Side-chain changes in a minibinder against a methyl-accepting chemotaxis protein

The target is a methyl-accepting chemotaxis protein from Ruthenibacterium lactatiformans.

Target sequence, possibly a single domain: MNKVRRTQIQRVSDSISNIIAEIETIRDEEDEARESMPENLVGSERHETSEVASDTLQDTIDLLEESVERLSEIS

Starting binder sequence: GDDDEDLKSYLEEFEEFFKEAIRRVKRAASNFPKGGSGSIMERIERALKRAPREIDDLFEELIEEKDEDPRRRRKKKKSRKKKRKRRRRRKK

Predicted starting complex, target first:
């Protein structure tokens, strides 16, 4: 693999890493909002929906991090 | 060279894998609280749109497939048959 292709693959990897950071920020904001909920909302449907959203965002982060790792293996 | 075809195939498989991950994120976004939903959903959609476009752009640069007219892709399929005839004279 030559340097031009390696650079192009690195640009894709960088773009995915930027998206990971944005999704991590959204997950952190959702976690913060959920932790700020009044105690009487704990166990509510709204609180549970927030937990599921954070879990799904984490699963997506894990998939995108795997994508970056796969790209680094061929660069 | 032939190395270009192997990399292209790998990137196509990677693109499908990545698009599946995006579909999962879009499903999760529908579960977000609606109170700030316009902003949160917009941020997620913006992030998810950026990566596929950049990957498509890199594929085009790598393969030089900047065809403005889709009809040119049909010509590519036809030329595949003629390639076999030219090789006929090069017997071991």
């Amino acid at each position: 693999m030559n340097k031009v292709r390696r650079t192009q693959i690195q640009r894709v990897s960088d773009s995915i890493s930027n998206i990971i950071a944005e999704i991590e920020t959204i997950r952190d904001e959702e976690d913060e909002a959920r932790e700020s909920m009044p105690e009487n909302l704990v166990g509510s449907e709204r609180h549970e929906t927030s937990e599921v959203a954070s879990d799904t965002l984490q699963d997506t982060i894990d998939l995108l991090e795997e994508s970056v790792e796969r790209l680094s293996e061929i660069s | 060279g032939d190395d270009d075809e192997d990399l292209k195939s790998y990137l196509e498989e990677f693109e499908e894998f990545f698009k599946e991950a995006i579909r999962r994120v879009k499903r999760a976004a529908s579960n977000f609280p609606k109170g700030g939903s316009g902003s949160i959903m917009e941020r997620i959609e913006r992030a998810l749109k950026r990566a596929p476009r950049e990957i498509d752009d890199l594929f085009e640069e790598l393969i030089e497939e900047k065809d403005e007219d889709p009809r040119r892709r049909r010509k590519k399929k036809k030329s595949r048959k003629k390639k076999r005839k030219r090789r006929r004279r090069r017997k071991k």

All structures and effects described here are computed rather than measured, each effect resting on how a predicted interface is rated.

The first mutant combines F18K, R24E, A51R and L58Y in the starting binder, which is not placed reliably enough to assign contacts. The set is predicted to destabilize the complex and is dropped. The mutant has no reliable placement either, so contacts cannot explain the difference.

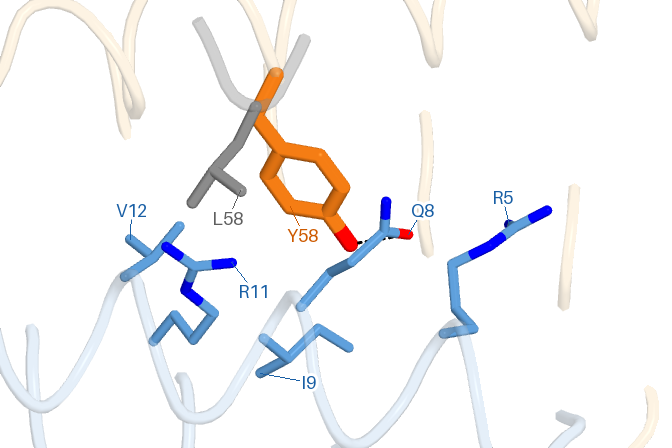
L58Y beside target R5, Q8, I9, R11 and V12, with the old side chain gray, the new one orange and target residues blue. Dashes in these pictures mark polar contacts in a single prediction; the text goes by what most predictions agree on, which may be fewer bonds.

F14V changes a residue in the binder's first helix whose contacts are likewise undefined. It is predicted to stabilize the complex, and this mutant becomes the parent, the design on which further changes are made. The binder now adopts a defined pose, with V14 against target S67 and L71. Valine probably fits where a phenylalanine ring is too bulky for the helices to meet.

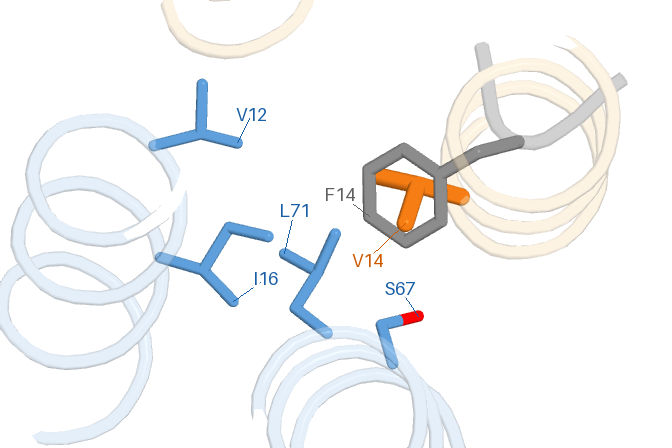
F14V with target V12, I16, S67 and L71.

N31L replaces an asparagine near the end of the first helix that has no consistent contact with the target. Predicted stability is about the same, and the parent stays. Leucine also finds no partner, so its hydrophobic surface presumably goes unused in this pose.

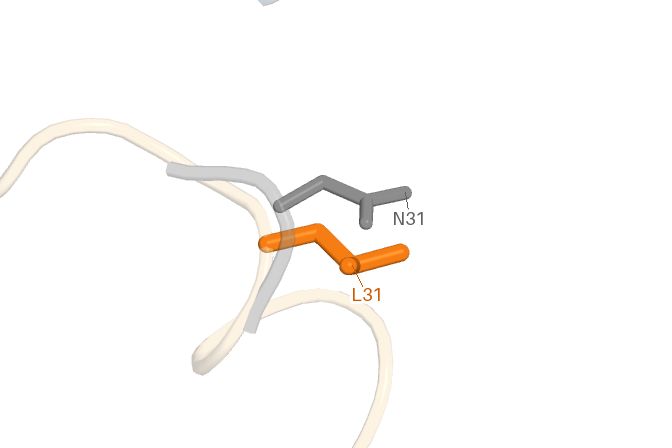
N31L, with no target residue near enough to be drawn.

The next mutant carries R24N, A28V and F32L. In the parent, R24 grazes target T56 and D59, A28 rests on target T56, and the loop residue F32 lies against target T49 and V52. Together the changes are predicted to stabilize the complex, and all are kept. N24 packs against target T56 and hydrogen-bonds to T60, V28 meets target A53, T56 and L57, and L32 brushes target E30. The pose shifts: binder M41 and L48 reach target I26 and I19 respectively, while binder R43 and I44 leave I26, and I44 also leaves target L57. A compact polar residue beside a fuller hydrophobic one may seat the helix better, although no single change can be credited.

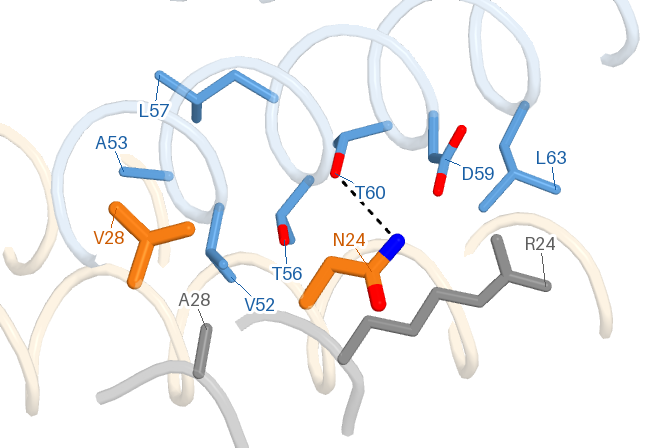
R24N and A28V among target A53, T56, L57, D59 and T60.

In the second helix, A51I enlarges an alanine that makes no lasting target contact. The prediction is a stabilized complex, and I51 enters the parent. Isoleucine reaches target S15 and I16, apparently filling space that a methyl group leaves empty and outweighing the lost contact between binder A21 and target L64.

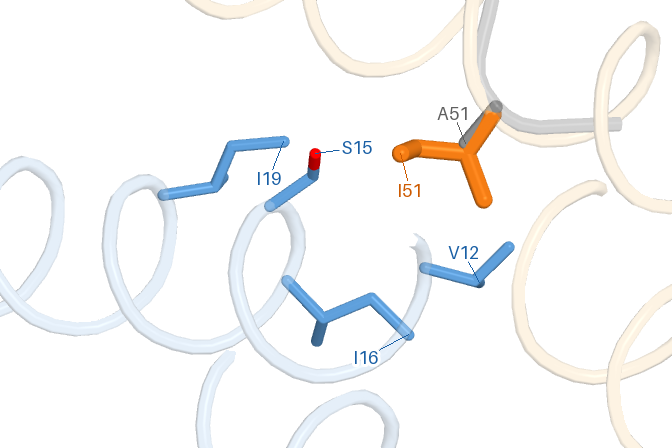
A51I with target V12, S15, I16 and I19.

L62A trims a second-helix leucine that only skims target R5. It has little predicted effect on stability and is not retained. Alanine skims R5 too, and binder I51 picks up target V12, suggesting that the leucine's bulk contributes little here.

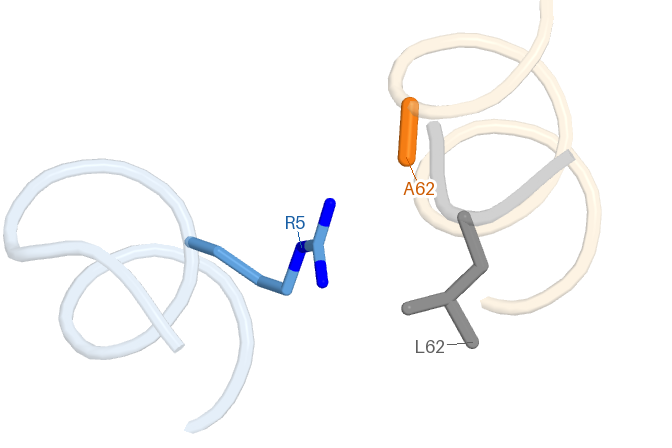
L62A next to target R5.

L32V, L48M and L62K are made together. Binder L32 lightly touches target E30 and A53, L48 sits against target I19 and L64, and L62 just reaches target R5. This combination is predicted to destabilize the complex and is set aside. V32 packs more closely against E30, while M48 and K62 keep the old partners, so the contacts offer no clear cause. Methionine's flexibility, or a positive lysine near the target arginine, could carry a cost.

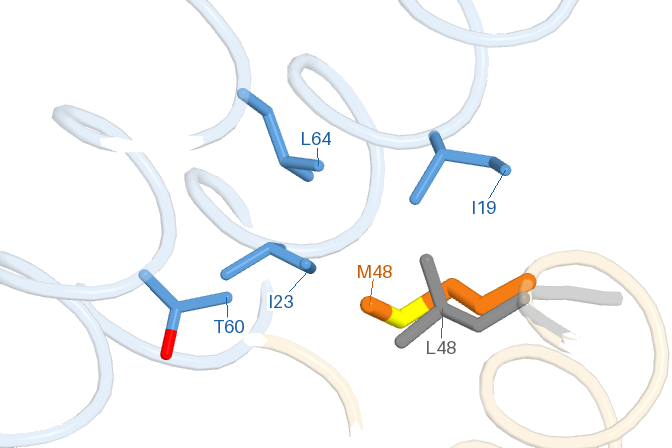
L48M with target I19, I23, T60 and L64.

Y10F, A21G and R27P all fall in the first helix, where Y10 lies on target E73 and I74, A21 grazes target T60, L63 and L64, and R27 grazes target T56. A large destabilization is predicted, and the parent stands. The mutant can no longer be placed with confidence. Glycine loosens helices and proline interrupts their backbone hydrogen bonds, so a damaged helix is a likelier cause than the missing tyrosine hydroxyl, though the effects are not separated.

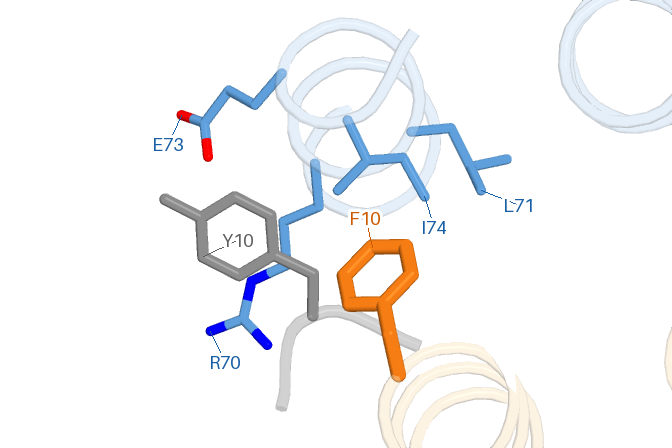
Y10F beside target R70, L71, E73 and I74.

Another mutant joins E20Q, I51T and E54D. Beforehand, E20 contacts target L63, I51 contacts target S15 and I16, and E54 brushes target V12. These changes are predicted to destabilize the complex greatly, and none is kept. Q20 stays on L63, but T51 trades its partners for target I19, D54 loses touch with the target, and binder N31 leaves target T49. The result is consistent with a need for a sizeable hydrophobic residue at position 51, as A51I suggests, although the other changes may contribute.

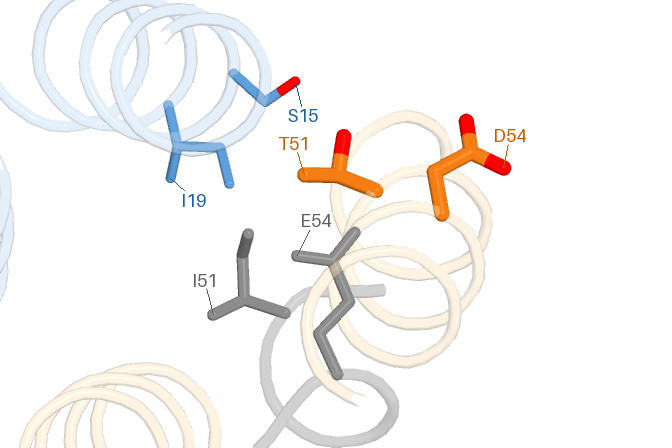
I51T and E54D with target S15 and I19, the old binder laid onto the new pose.

N31L is now made in the current parent, where N31 rests against target T49. Here it is predicted to stabilize the complex, and it is carried forward. Leucine covers target T49, V52 and A53, which offer methyl groups for hydrophobic packing. The intervening shift in pose has probably brought this patch within reach, which would explain why the same change is neutral in the earlier parent.

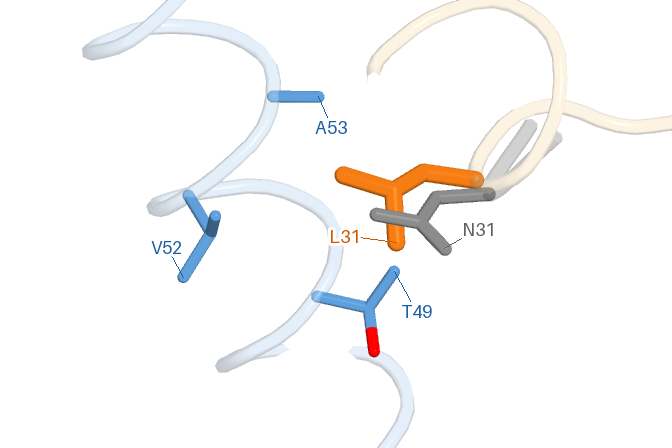
N31L with target T49, V52 and A53.

A47S alters a second-helix residue lying on target I19, and is accompanied by P70V, K76A and R84A at third-helix sites with no steady partner on the target. The complex is predicted to be about as stable as before, so the parent is unchanged. S47 keeps the I19 contact, the third-helix sites stay disengaged, and binder E65 gains a salt bridge to target R5. These substitutions seem too mild or too remote to matter.

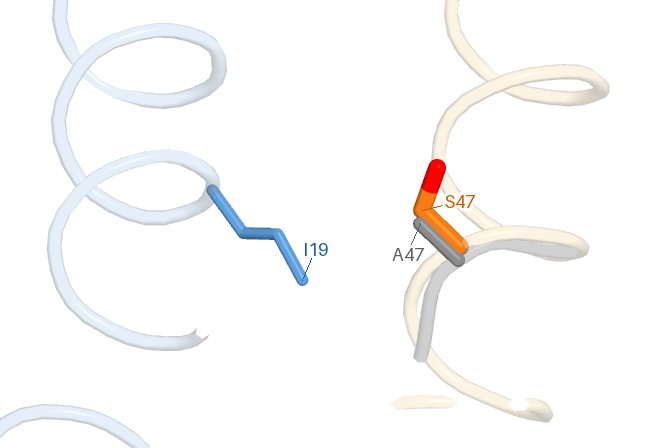
A47S beside target I19.

D2L, L11T, S37N and M41L come next. The loop residue D2 has no regular target contact, L11 lies on target I74, S37 skims target I26 and E29, and M41 meets target I26 and L57. Predicted to stabilize the complex, the set passes into the parent. L2 now covers I74 while T11 withdraws, N37 packs against I26 and hydrogen-bonds to E29, and L41 stays on I26. Elsewhere, binder A21, I55 and E65 engage target L64, V12 and R5 respectively, and binder A47 leaves target I19. The longer reach of asparagine and the new leucine near the terminus are plausible contributors, but neither is tested alone.

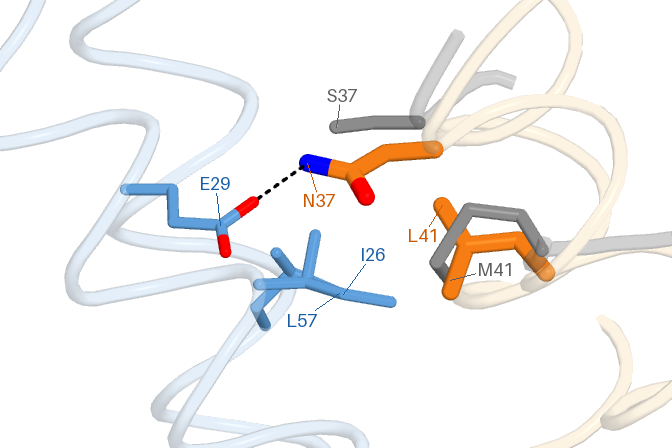
M41L and S37N with target I26, E29 and L57.

The mutant bearing E13S, E20I, N24P and L41I alters both interface helices. In the parent, E13 forms a salt bridge with target R70, E20 touches target L63, N24 engages target T56 and T60, and L41 rests on target I26. The changes are predicted to destabilize the complex severely and are discarded. I20 and I41 hold the same partners, but S13 and P24 make only glancing contact, without the salt bridge or the T60 hydrogen bond. Binder F17 and A21 lose target L63, and A21 also loses L64, although binder V25 and A47 gain target T60 and I19. Proline may distort the first helix, compounding the loss of polar contacts.

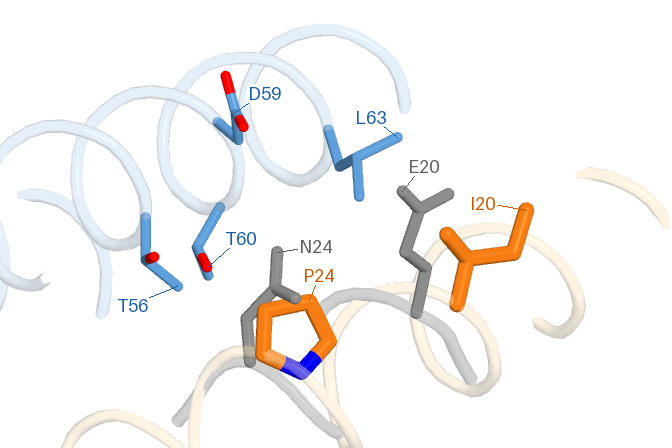
N24P and E20I with target T56, D59, T60 and L63.

F18L, L58I and E61A replace a ring lying on target I16, L64 and S67, a leucine on target Q8 and I9, and a glutamate salt-bridged to target R5. Stabilization of the complex is predicted, and this mutant becomes the parent. L18 only brushes the ring's former partners, I58 keeps Q8 and I9, and A61 touches R5 without a charge pair. Binder V14 and I44 gain target L71 and E22, while binder F17 and L48 lose target S67 and L64. The contacts do not readily explain the gain, though less bulk at position 18 may let the helices settle.

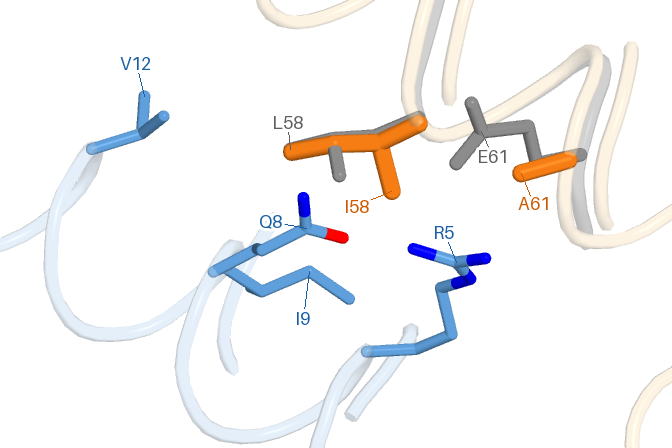
L58I and E61A beside target R5, Q8, I9 and V12.

F17K puts a charge in place of a first-helix ring that lies across target L63 and E66. It is predicted neither to stabilize nor to destabilize the complex appreciably, and F17 remains. Lysine keeps both partners and adds a salt bridge to E66, which perhaps just compensates for the lost aromatic surface.

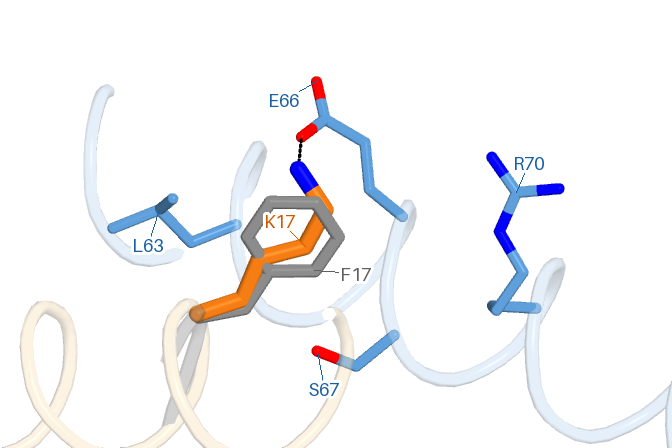
F17K with target L63, E66, S67 and R70.

L7V, E13K, A21V and I55Y are then combined. Binder L7 contacts target I74, E13 pairs with target R70, A21 sits against target L63 and L64, and I55 meets target V12. The mutant is predicted to form a less stable complex and is not kept. V7 and Y55 retain their partners and V21 adds target T60, but K13 now lies against R70 with no salt bridge. Binder I51 also loses target I16, and binder E65 its hydrogen bond to target N2. Repulsion between like charges is a likely factor, and added bulk at positions 21 and 55 may disturb the fit.

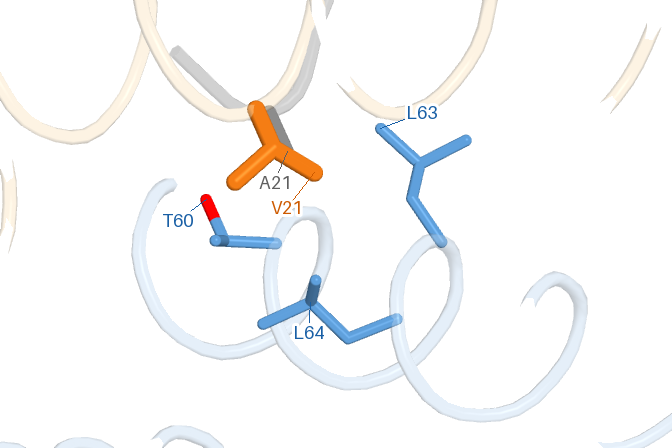
A21V with target T60, L63 and L64.

A further mutant carries N24S, R43K, I51L and E65D. Here N24 contacts target T56 and hydrogen-bonds to T60, R43 pairs with target E22, I51 lies on target I16, and E65 bonds to target N2 and R5. Predicted stability hardly moves, and the parent is retained. L51 keeps I16, and D65 keeps both the hydrogen bond and the salt bridge. S24 only grazes its threonines, and binder K43 and I44 no longer engage E22. The T60 hydrogen bond and E22 salt bridge therefore appear dispensable, at least in this combination.

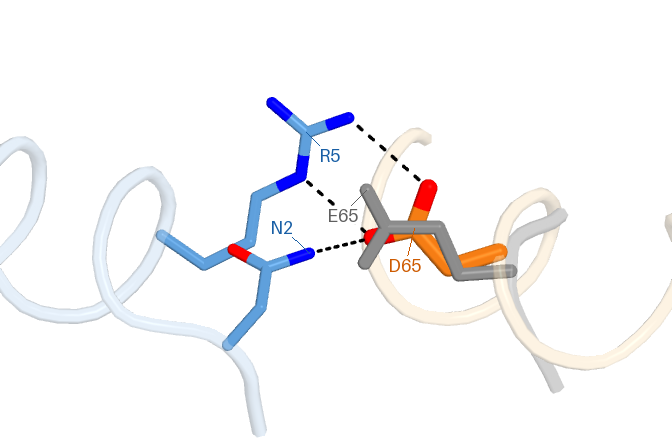
E65D beside target N2 and R5.

A21R, N24L and E54N change the alanine facing target L63 and L64, the asparagine on target T56 and T60, and a glutamate that skims target V12. They are predicted to destabilize the complex sharply and are rejected. No dependable pose remains, so new contacts cannot be assigned. A long, charged arginine probably cannot fit where alanine meets the target leucines, although the other changes may share the blame.

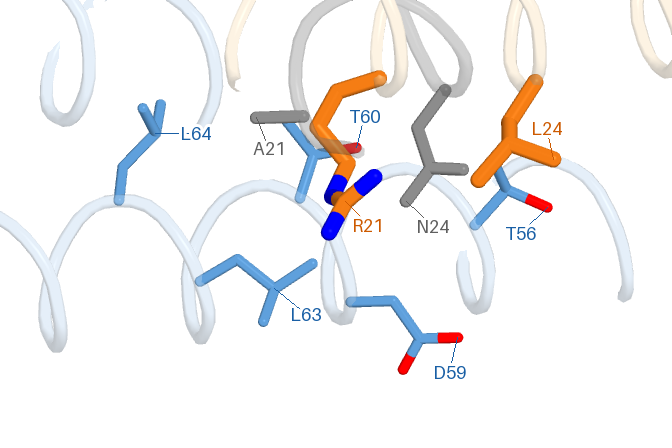
A21R and N24L with target T56, D59, T60, L63 and L64.

E20V, V25Y and I40V act where E20 contacts target L63, V25 lightly touches target I23 and T60, and I40 rests on target I26. The set is predicted to destabilize the complex, leaving the parent in place. V20 keeps L63 and Y25 packs against target I23 and L57, but V40 disengages. Binder N24 loses its hydrogen bond to T60, and binder N37 loses target I26 and E29. Although binder L18, L32 and A47 gain contacts, the tyrosine may wedge this end of the interface apart while the shorter valine falls short of I26.

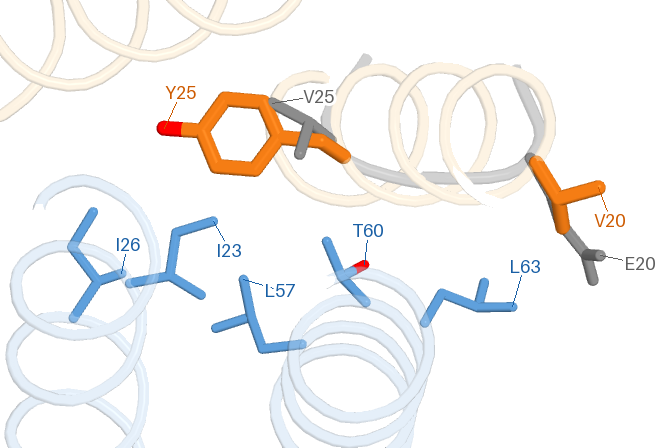
V25Y and E20V with target I23, I26, L57, T60 and L63.

The best design overall carries D2L, L11T, F14V, F18L, R24N, A28V, N31L, F32L, S37N, M41L, A51I, L58I and E61A. It is predicted to form a far more stable complex than the starting binder, with a confidently modelled interface.

Final binder sequence: GLDDEDLKSYTEEVEEFLKEAIRNVKRVASLLPKGGNGSILERIERALKRIPREIDDIFEALIEEKDEDPRRRRKKKKSRKKKRKRRRRRKK

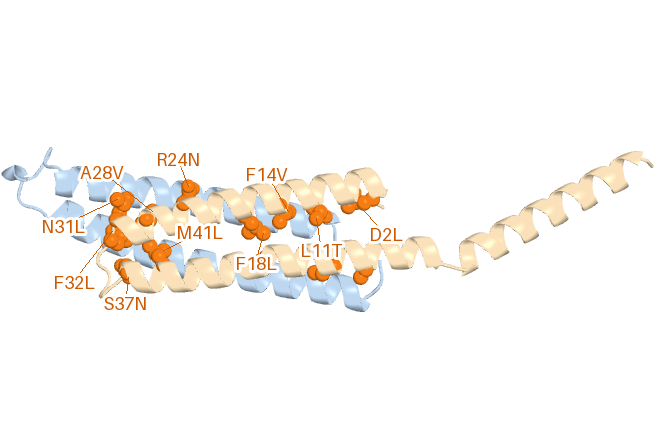
The whole final complex, with the target pale blue, the binder pale orange and side chains that differ from the start as orange spheres.

Against this target, the predictions favor two intact binder helices presenting mostly aliphatic side chains. The clearest evidence, from single changes, supports a compact valine at position 14 against target S67 and L71, leucine at 31 once it can reach target T49 and A53, and isoleucine at 51 against target I16, where leucine also seems acceptable. The remaining packing is inferred from grouped changes and modelled contacts. Binder L2, L7 and Y10 surround target I74, a small A21 faces target L63 and L64, and V28 meets target A53, T56 and L57. On the second helix, I40 and L41 cover target I26, while I44, L48, I55 and I58 follow target I23, I19, V12 and I9.

Among polar contacts, the favored design places acidic residues at binder positions 13 and 65 opposite target R70 and R5, and asparagines at 24 and 37 opposite target T60 and E29, though serine at 24 and lysine at 17 or 43 appear tolerated. The predictions argue against phenylalanine at 14 and, less certainly because these changes come in groups, against proline or glycine within the first helix, larger residues at 21 or 25, a polar residue at 51, and positive charges facing the target's arginines.